Biochemist: The target is a putative endonuclease from Xanthomonadales, possibly just one domain of it: MTISTQPAAAHTTKPLKSWCVYLIECRNGSYYAGITNRLDARYAAHVAGRGARYTRANPPLRLLGFRSFPDRSSASRAEWQIKQLPREKKLQFLES

The starting binder is a nanobody, numbered sequentially along its chain: QVQLVESGGGLVQAGGSLRLSCVVSGSISDYDFIGWYRQAPGKQRELVAAITSVGNRNYVDSVKGRFTISKDNAKKTVYLQMNSLKPEDTADYFCNLNLFRGRGLNVWGQGTQVTVSS

Predicted structure:
């Protein structure tokens, strides 16, 4: 039977307490990293110019990837780590 | 317009393997990612694995090393290879396609049941 009756069929999906680090490629070629427990809502906010000052000035081009973590503190540590990596290593960080 | 059809579910013993398929049909020119989600009875749906349009692959920790997401662009199909299955993997598995830009696109398939017996 269809799953369209699930809350996820609308933007109202309530994620469990898992968090992720995500990476956005901006139109100016730069990468923007952040964390969220609502990737769909957070990325949409960036696209709409409501996500961050940086992505308002440098609009998102595409979502490059994300990596899940069990809580906000572990995601925050991972965010700090990805920001320290060279550009070419950032995507590799998210795959594991 | 855009439709996702899952297949490959079934009943399997613990330690076994299954391969899920998600066929994408309809007119699609762009997406951000295609993901596999699962929902066990009485639980919230959770992301299991995702592949972005540029090929970046992501997994929840509980399946890492056992599950592999892949895609075949020519067949417009995304796969989830599930090895070393455990009873805790029992769930309905759903394919999801997301595009967050423009008017957006958030499409779900009907699901395919995976039951892992001990």
């Amino acid at each position: 039977m269809t799953i369209s009756t699930q809350p996820a069929a609308a933007h109202t999906t309530k994620p469990l307490k898992s968090w992720c680090v995500y990476l956005i490629e901006c139109r100016n070629g730069s990468y923007y990293a952040g964390i969220t427990n609502r990737l769909d809502a957070r990325y949409a906010a960036h696209v709409a110019g409501r996500g961050a000052r940086y992505t308002r000035a440098n609009p998102p081009l595409r979502l490059l990837g994300f990596r899940s973590f069990p809580d906000r503190s572990s995601a925050s540590r991972a965010e700090w780590q990805i920001k320290q990596l060279p550009r070419e290593k950032k995507l590799q960080f998210l795959e594991s | 317009q855009v439709q996702l059809v899952e297949s490959g579910g079934g009943l399997v013993q613990a330690g076994g393997s299954l391969r899920l398929s998600c066929v994408v049909s309809g007119s699609i020119s762009d997406y951000d990612f295609i993901g596999w989600y699962r929902q066990a009875p009485g639980k919230q749906r959770e992301l299991v694995a995702a592949i972005t349009s540029v090929g970046n692959r992501n997994y929840v920790d509980s399946v890492k090393g056992r599950f592999t997401i892949s895609k075949d662009n020519a067949k417009k199909t995304v796969y989830l290879q599930m090895n070393s299955l455990k009873p805790e993997d029992t769930a309905d598995y759903f394919c999801n396609l997301n595009l967050f830009r423009g008017r957006g696109l958030n499409v779900w398939g009907q699901g395919t049941q995976v039951t892992v017996s001990s």

Structural biologist: Every structure and every effect on binding described here comes from computation rather than experiment.

Biochemist: What does N56S + R57E do in the binder's CDR2?

Structural biologist: The design is predicted to bind more weakly, so the starting sequence remains the reference. There, N56 rests against target G65, and R57 grazes target L94 and E95. The variant cannot be placed reliably. A glutamate near E95 might be repelled, but the two changes cannot be judged separately.

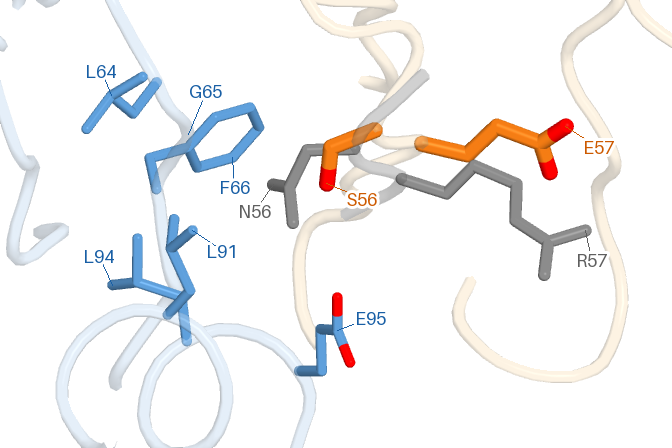
N56S + R57E near target G65, L94 and E95, with old side chains in gray, new ones in orange and target residues in blue. Throughout, dashed lines are the polar contacts of just the one model drawn; the text follows the consensus of the predictions, so the two can differ.

Biochemist: And F100P, in CDR3?

Structural biologist: It is predicted to be neutral, and the reference stands. F100 lies against D40 and Y43 on a target helix, whereas proline only brushes target V47. The binder repositions, bringing its F33 onto target D40 and its T52 onto target L63, which may offset the lost ring.

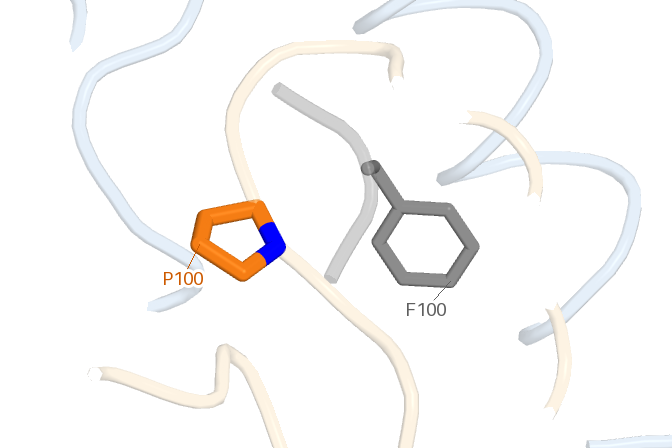
F100P, with the old binder laid onto the new pose and no target residue close enough to draw.

Biochemist: What about T52I, in CDR2?

Structural biologist: Predicted affinity decreases, and the change is dropped. T52 sits against L64 on a target strand, and with isoleucine the binding position becomes uncertain. A greasier side chain might seem suited to a leucine, but threonine's small size or its hydroxyl may matter more.

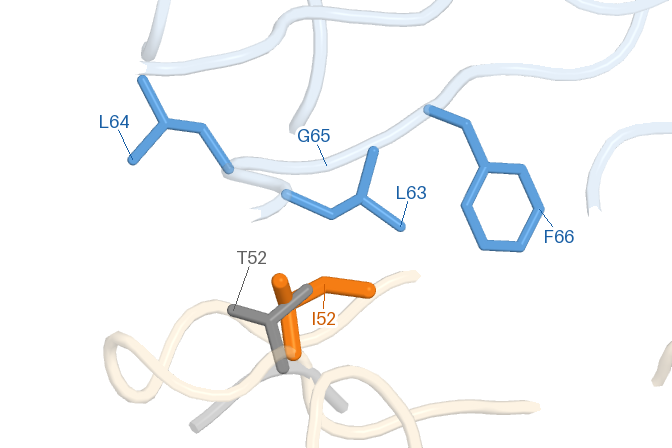
T52I beside target L63, L64, G65 and F66.

Biochemist: How does R57Y fare?

Structural biologist: The modelled interface deteriorates, so arginine stays. It only skims target L94 and E95, yet tyrosine leaves the design without a dependable pose. Such light contact explains little, although a positive charge near E95 could be useful.

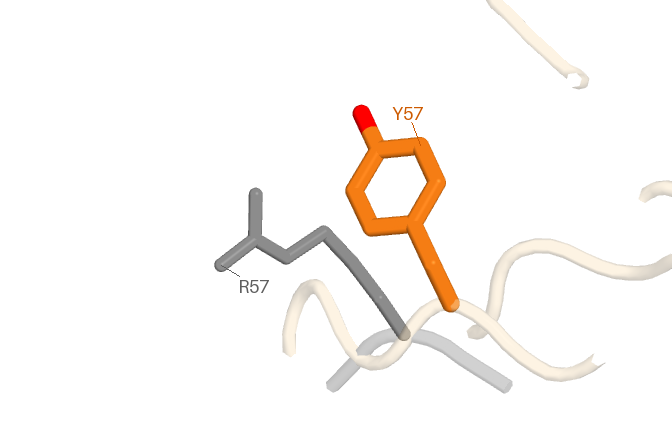
R57Y, with no target residue near enough to be shown.

Biochemist: What happens with R101K, in CDR3?

Structural biologist: It is predicted to be tolerated, without displacing the reference. R101 leans on target V47 and hydrogen-bonds to the backbone of target L61. Lysine preserves the charge, but the pose is too uncertain to say whether it preserves those contacts.

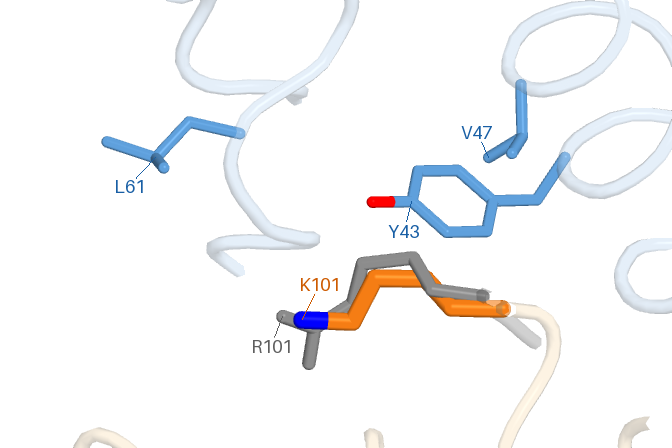
R101K near target Y43, V47 and L61.

Biochemist: And R101M, which removes the charge?

Structural biologist: Predicted affinity is essentially unchanged, and the reference stays. The binder settles differently, and methionine makes no consistent contact with the target. Arginine's hydrogen bond to target L61 therefore seems dispensable in this design.

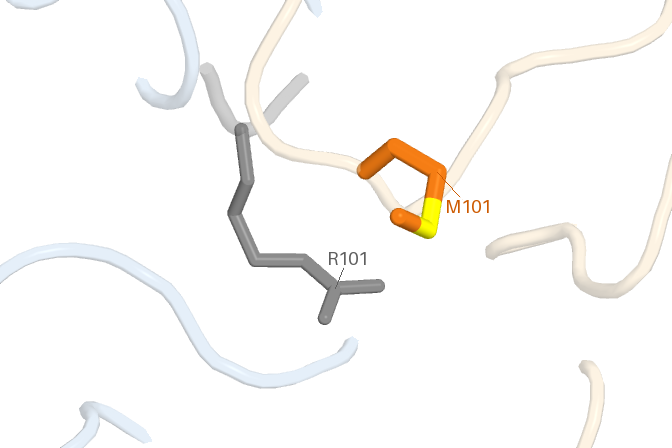
R101M, with the old binder superimposed on the new pose and no target residue within drawing range.

Biochemist: What about changing both positions, with F100G + R101L?

Structural biologist: This too is predicted to be neutral and is not carried forward. It removes the ring lying on target D40 and Y43 and the arginine reaching target V47 and L61. No trustworthy pose emerges, but the outcome suggests that these side chains contribute little to the starting interface.

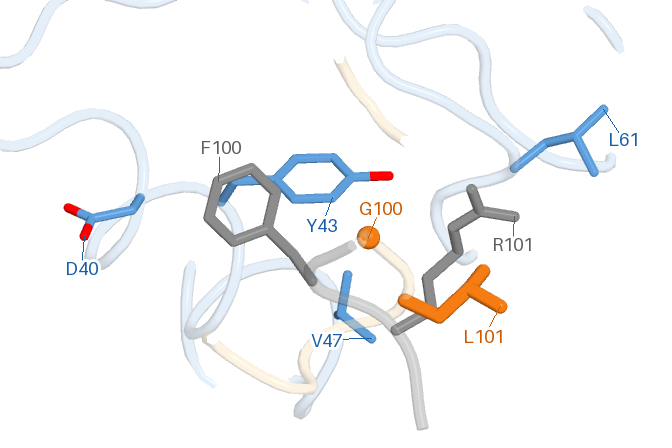
F100G + R101L near target D40, Y43, V47 and L61.

Biochemist: What does N58K do, in CDR2?

Structural biologist: It is predicted to be deleterious, so N58 is retained. Asparagine lies against target F66 and hydrogen-bonds to its backbone. The lysine design has no well-defined placement. A charged tip may be a poor match for this aromatic part of the strand.

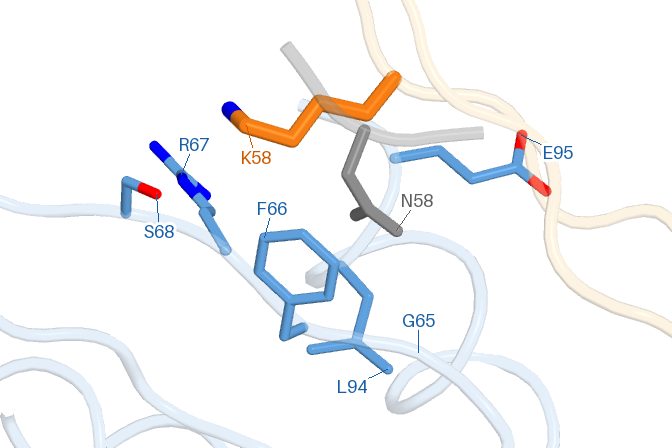
N58K alongside target G65, F66, R67 and S68.

Biochemist: And T52D + N106M?

Structural biologist: The pair is predicted to be damaging, leaving the reference as it is. T52 touches target L64, while N106, in CDR3, has no regular partner on the target. The variant's pose is unresolved. Putting a charge against leucine is a plausible cost, but the methionine could also contribute.

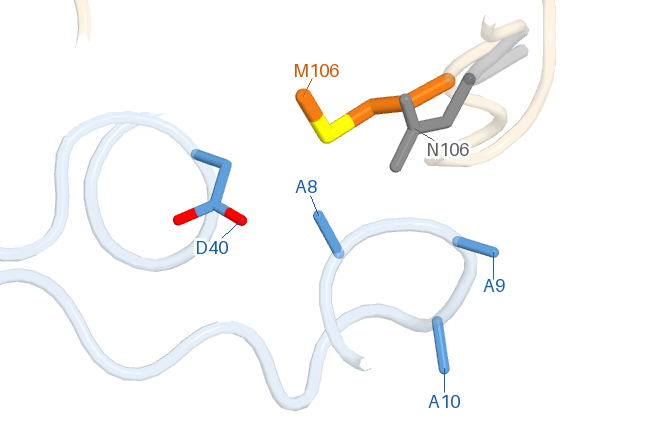
N106M near target A8, A9, A10 and D40, with the variant laid onto the earlier design's pose.

Biochemist: How about N56V?

Structural biologist: The design is predicted to bind more tightly and becomes the reference. Asparagine rests on target G65 alone. With the binder repositioned, valine keeps that contact and also meets L91 and L94 on a target helix. Glycine has no side chain, so it probably leaves a hollow beside those leucines that suits a compact hydrophobic group.

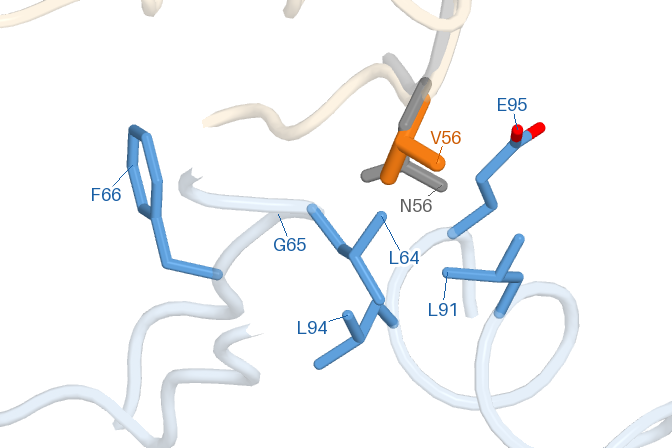
N56V among target L64, G65, L91 and L94.

Biochemist: With V56 in place, what does F33W do in CDR1?

Structural biologist: The modelled interface is about as good as before, so the change is not adopted. Phenylalanine hardly reaches target I3. In a shifted pose, tryptophan spreads over target L39, D40, L63 and F66, and binder D32 comes against target Y43. The contacts do not explain why this broader coverage brings no clear gain.

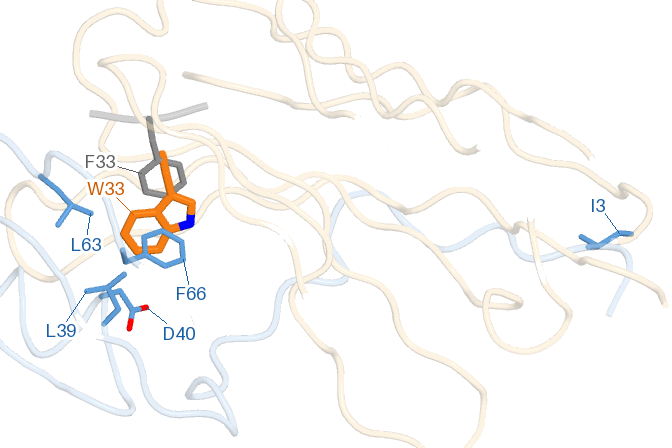
F33W with target I3, L39, D40, L63 and F66.

Biochemist: And V56Y?

Structural biologist: Predicted affinity decreases, and valine stays. It nestles against target G65, L91 and L94, whereas the tyrosine design cannot be positioned with confidence. The site seems to favor hydrophobic character only within a size limit, which a phenol ring probably exceeds.

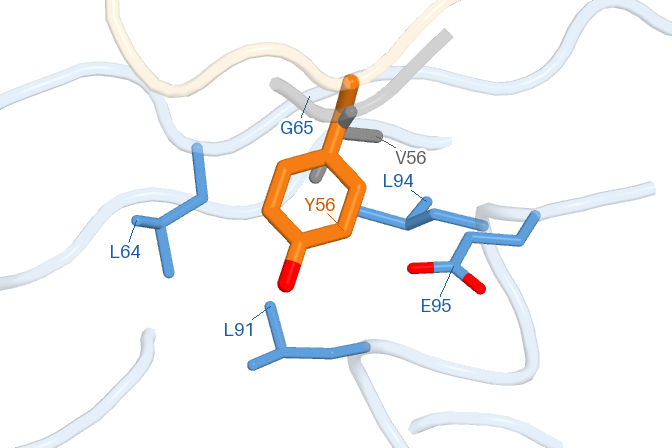
V56Y near target G65, L91, L94 and E95.

Biochemist: What about V54F, also in CDR2?

Structural biologist: The design is predicted to bind far more weakly and is set aside. V54 sits against target L64, and phenylalanine leaves no credible pose. Both side chains are hydrophobic, so bulk or shape is the likely problem: the ring may keep the loop from lying close to the strand.

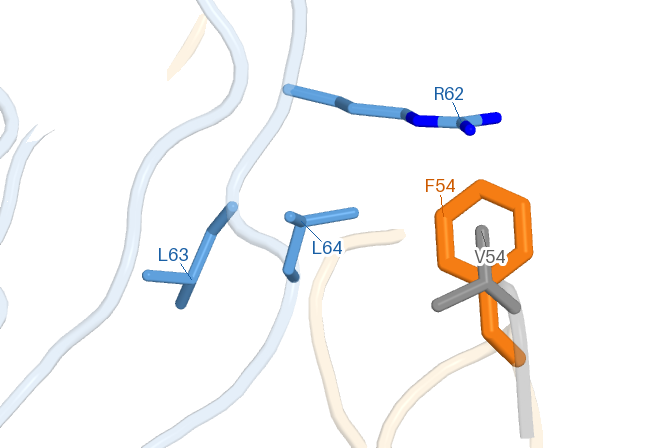
V54F beside target R62, L63 and L64.

Biochemist: What is the effect of N58D?

Structural biologist: It is predicted to be damaging, so the reference holds. Here N58 touches target F66 and hydrogen-bonds to the backbones of target F66 and L94. Aspartate has nearly the same shape but is charged and cannot donate a hydrogen bond, which may be why it is unfavorable. Its own contacts are uncertain.

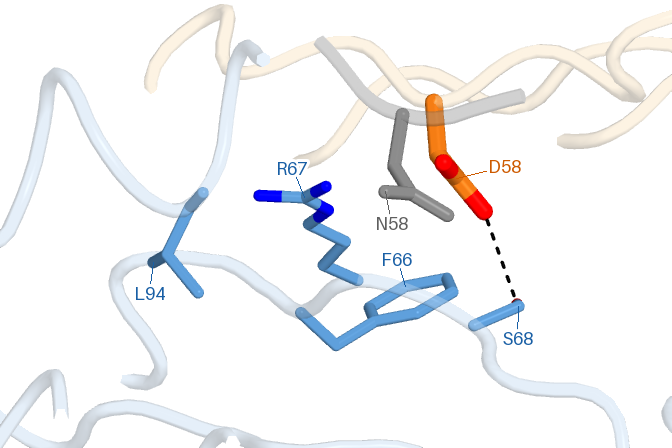
N58D near target F66, R67, S68 and L94.

Biochemist: And R57T?

Structural biologist: Again the modelled interface deteriorates, and R57 is kept. Its contact with target L94 and E95 is still marginal, and the threonine design has no reliable placement. Glutamate, tyrosine and threonine all remove the positive charge, so attraction to E95 is a reasonable, though unproven, explanation.

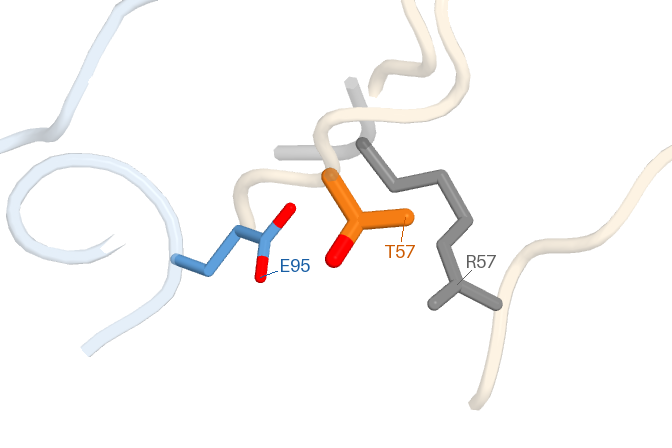
R57T next to target E95.

Biochemist: What happens with F33W + N98R, across CDR1 and CDR3?

Structural biologist: Predicted affinity increases greatly, making this the new reference. N98 has no stable target contact, but arginine forms a salt bridge with target D40. Position 33 goes from skimming target I3 to covering target L39, D40 and L63. Binder D32 also packs against and hydrogen-bonds to target Y43, and the backbone of binder R57 hydrogen-bonds to target E95.

F33W alone is predicted to be neutral on the same background, so the arginine appears to make the difference, probably by pairing with the acid. Whether it needs tryptophan beside it remains open.

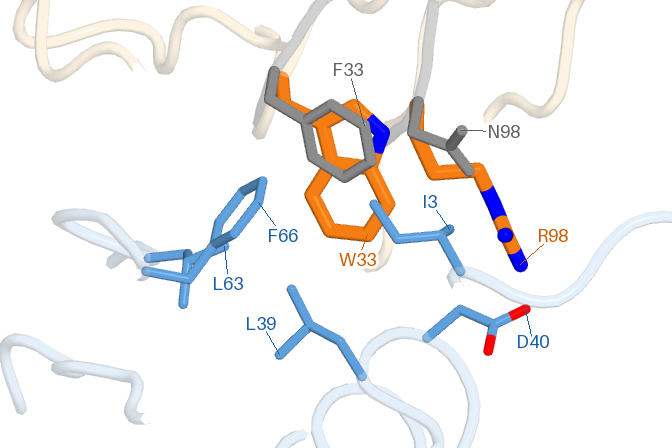
F33W + N98R with target I3, L39, D40, L63 and F66.

Biochemist: From there, what does W33L do?

Structural biologist: It is predicted to be deleterious, so tryptophan stays. Leucine touches target I3 and F66 instead of L39, D40 and L63. Binder R101 gains contact with target Y43, but binder D32 loses its hydrogen bond to that tyrosine, binder L47 leaves target F66, and binder F100 leaves target A44. With R98 present, the broad ring seems to help hold the surrounding contacts together.

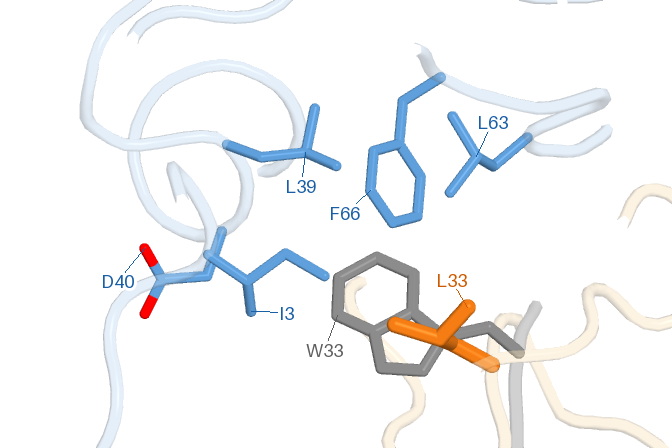
W33L among target I3, L39, D40, L63 and F66.

Biochemist: And N58W?

Structural biologist: The design is predicted to bind much more tightly and takes over as the reference. In the previous reference, N58 touches target F66 and hydrogen-bonds to its backbone and to target S68. Tryptophan gives up the backbone bond, keeps the F66 contact and a bond to S68, and reaches target L16. Unlike lysine or aspartate, it offers a large uncharged surface along with a hydrogen-bond donor, which plausibly suits this patch.

The binder also shifts. Its framework residues Y37 and Q44 meet target T13 and K14, respectively, and its R45 forms a backbone-to-backbone hydrogen bond with K14. Meanwhile binder W33 leaves target L39, and binder L47 and A50 leave target F66. The gain may owe something to this whole rearrangement.

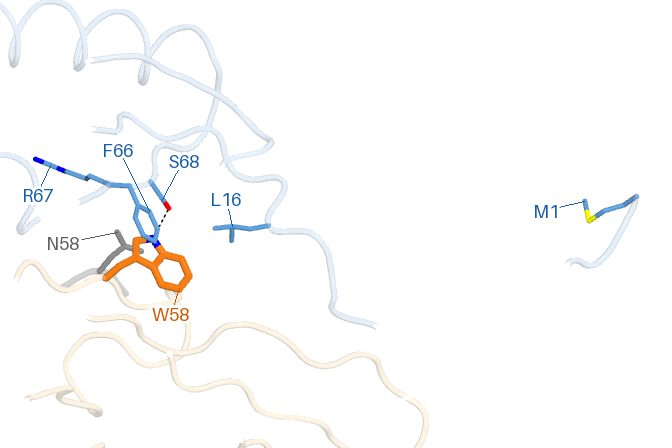
N58W with target L16, F66, R67 and S68.

Biochemist: Which design is best overall?

Structural biologist: The one carrying F33W + N56V + N58W + N98R, which has a confidently modelled interface and is predicted to bind far more tightly than the starting nanobody.

Its sequence is: QVQLVESGGGLVQAGGSLRLSCVVSGSISDYDWIGWYRQAPGKQRELVAAITSVGVRWYVDSVKGRFTISKDNAKKTVYLQMNSLKPEDTADYFCNLRLFRGRGLNVWGQGTQVTVSS

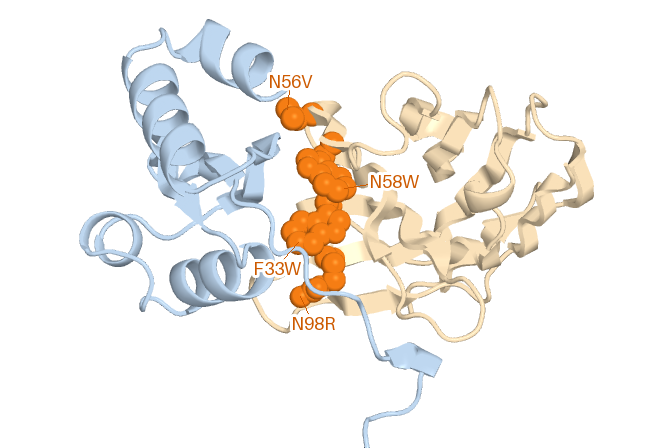
The whole final complex, with the target in pale blue, the binder in pale orange and side chains that differ from the start as orange spheres.

Biochemist: So what does this target want from a binder?

Structural biologist: The predictions favor a CDR2 fitted closely to the target strand from L64 to S68. That means small side chains at binder positions 52 and 54 against target L64, a compact hydrophobic valine at 56 beside target G65, L91 and L94, and tryptophan at 58 against target L16 and F66. They also favor arginine at 57, which forms a salt bridge with target E95 in the final model.

At the target helix bearing D40 and Y43, they favor a positive partner for D40 at binder position 98, together with tryptophan at 33, while binder D32 hydrogen-bonds to Y43. The framework adds backbone hydrogen bonds to target T12 and K14. Binder positions 100 and 101 appear permissive, at least in the starting design.

The changes the predictions disfavor are bulky rings at 54 or 56, isoleucine at 52, either charge at 58, loss of arginine at 57, and shrinking W33 to leucine once R98 is present.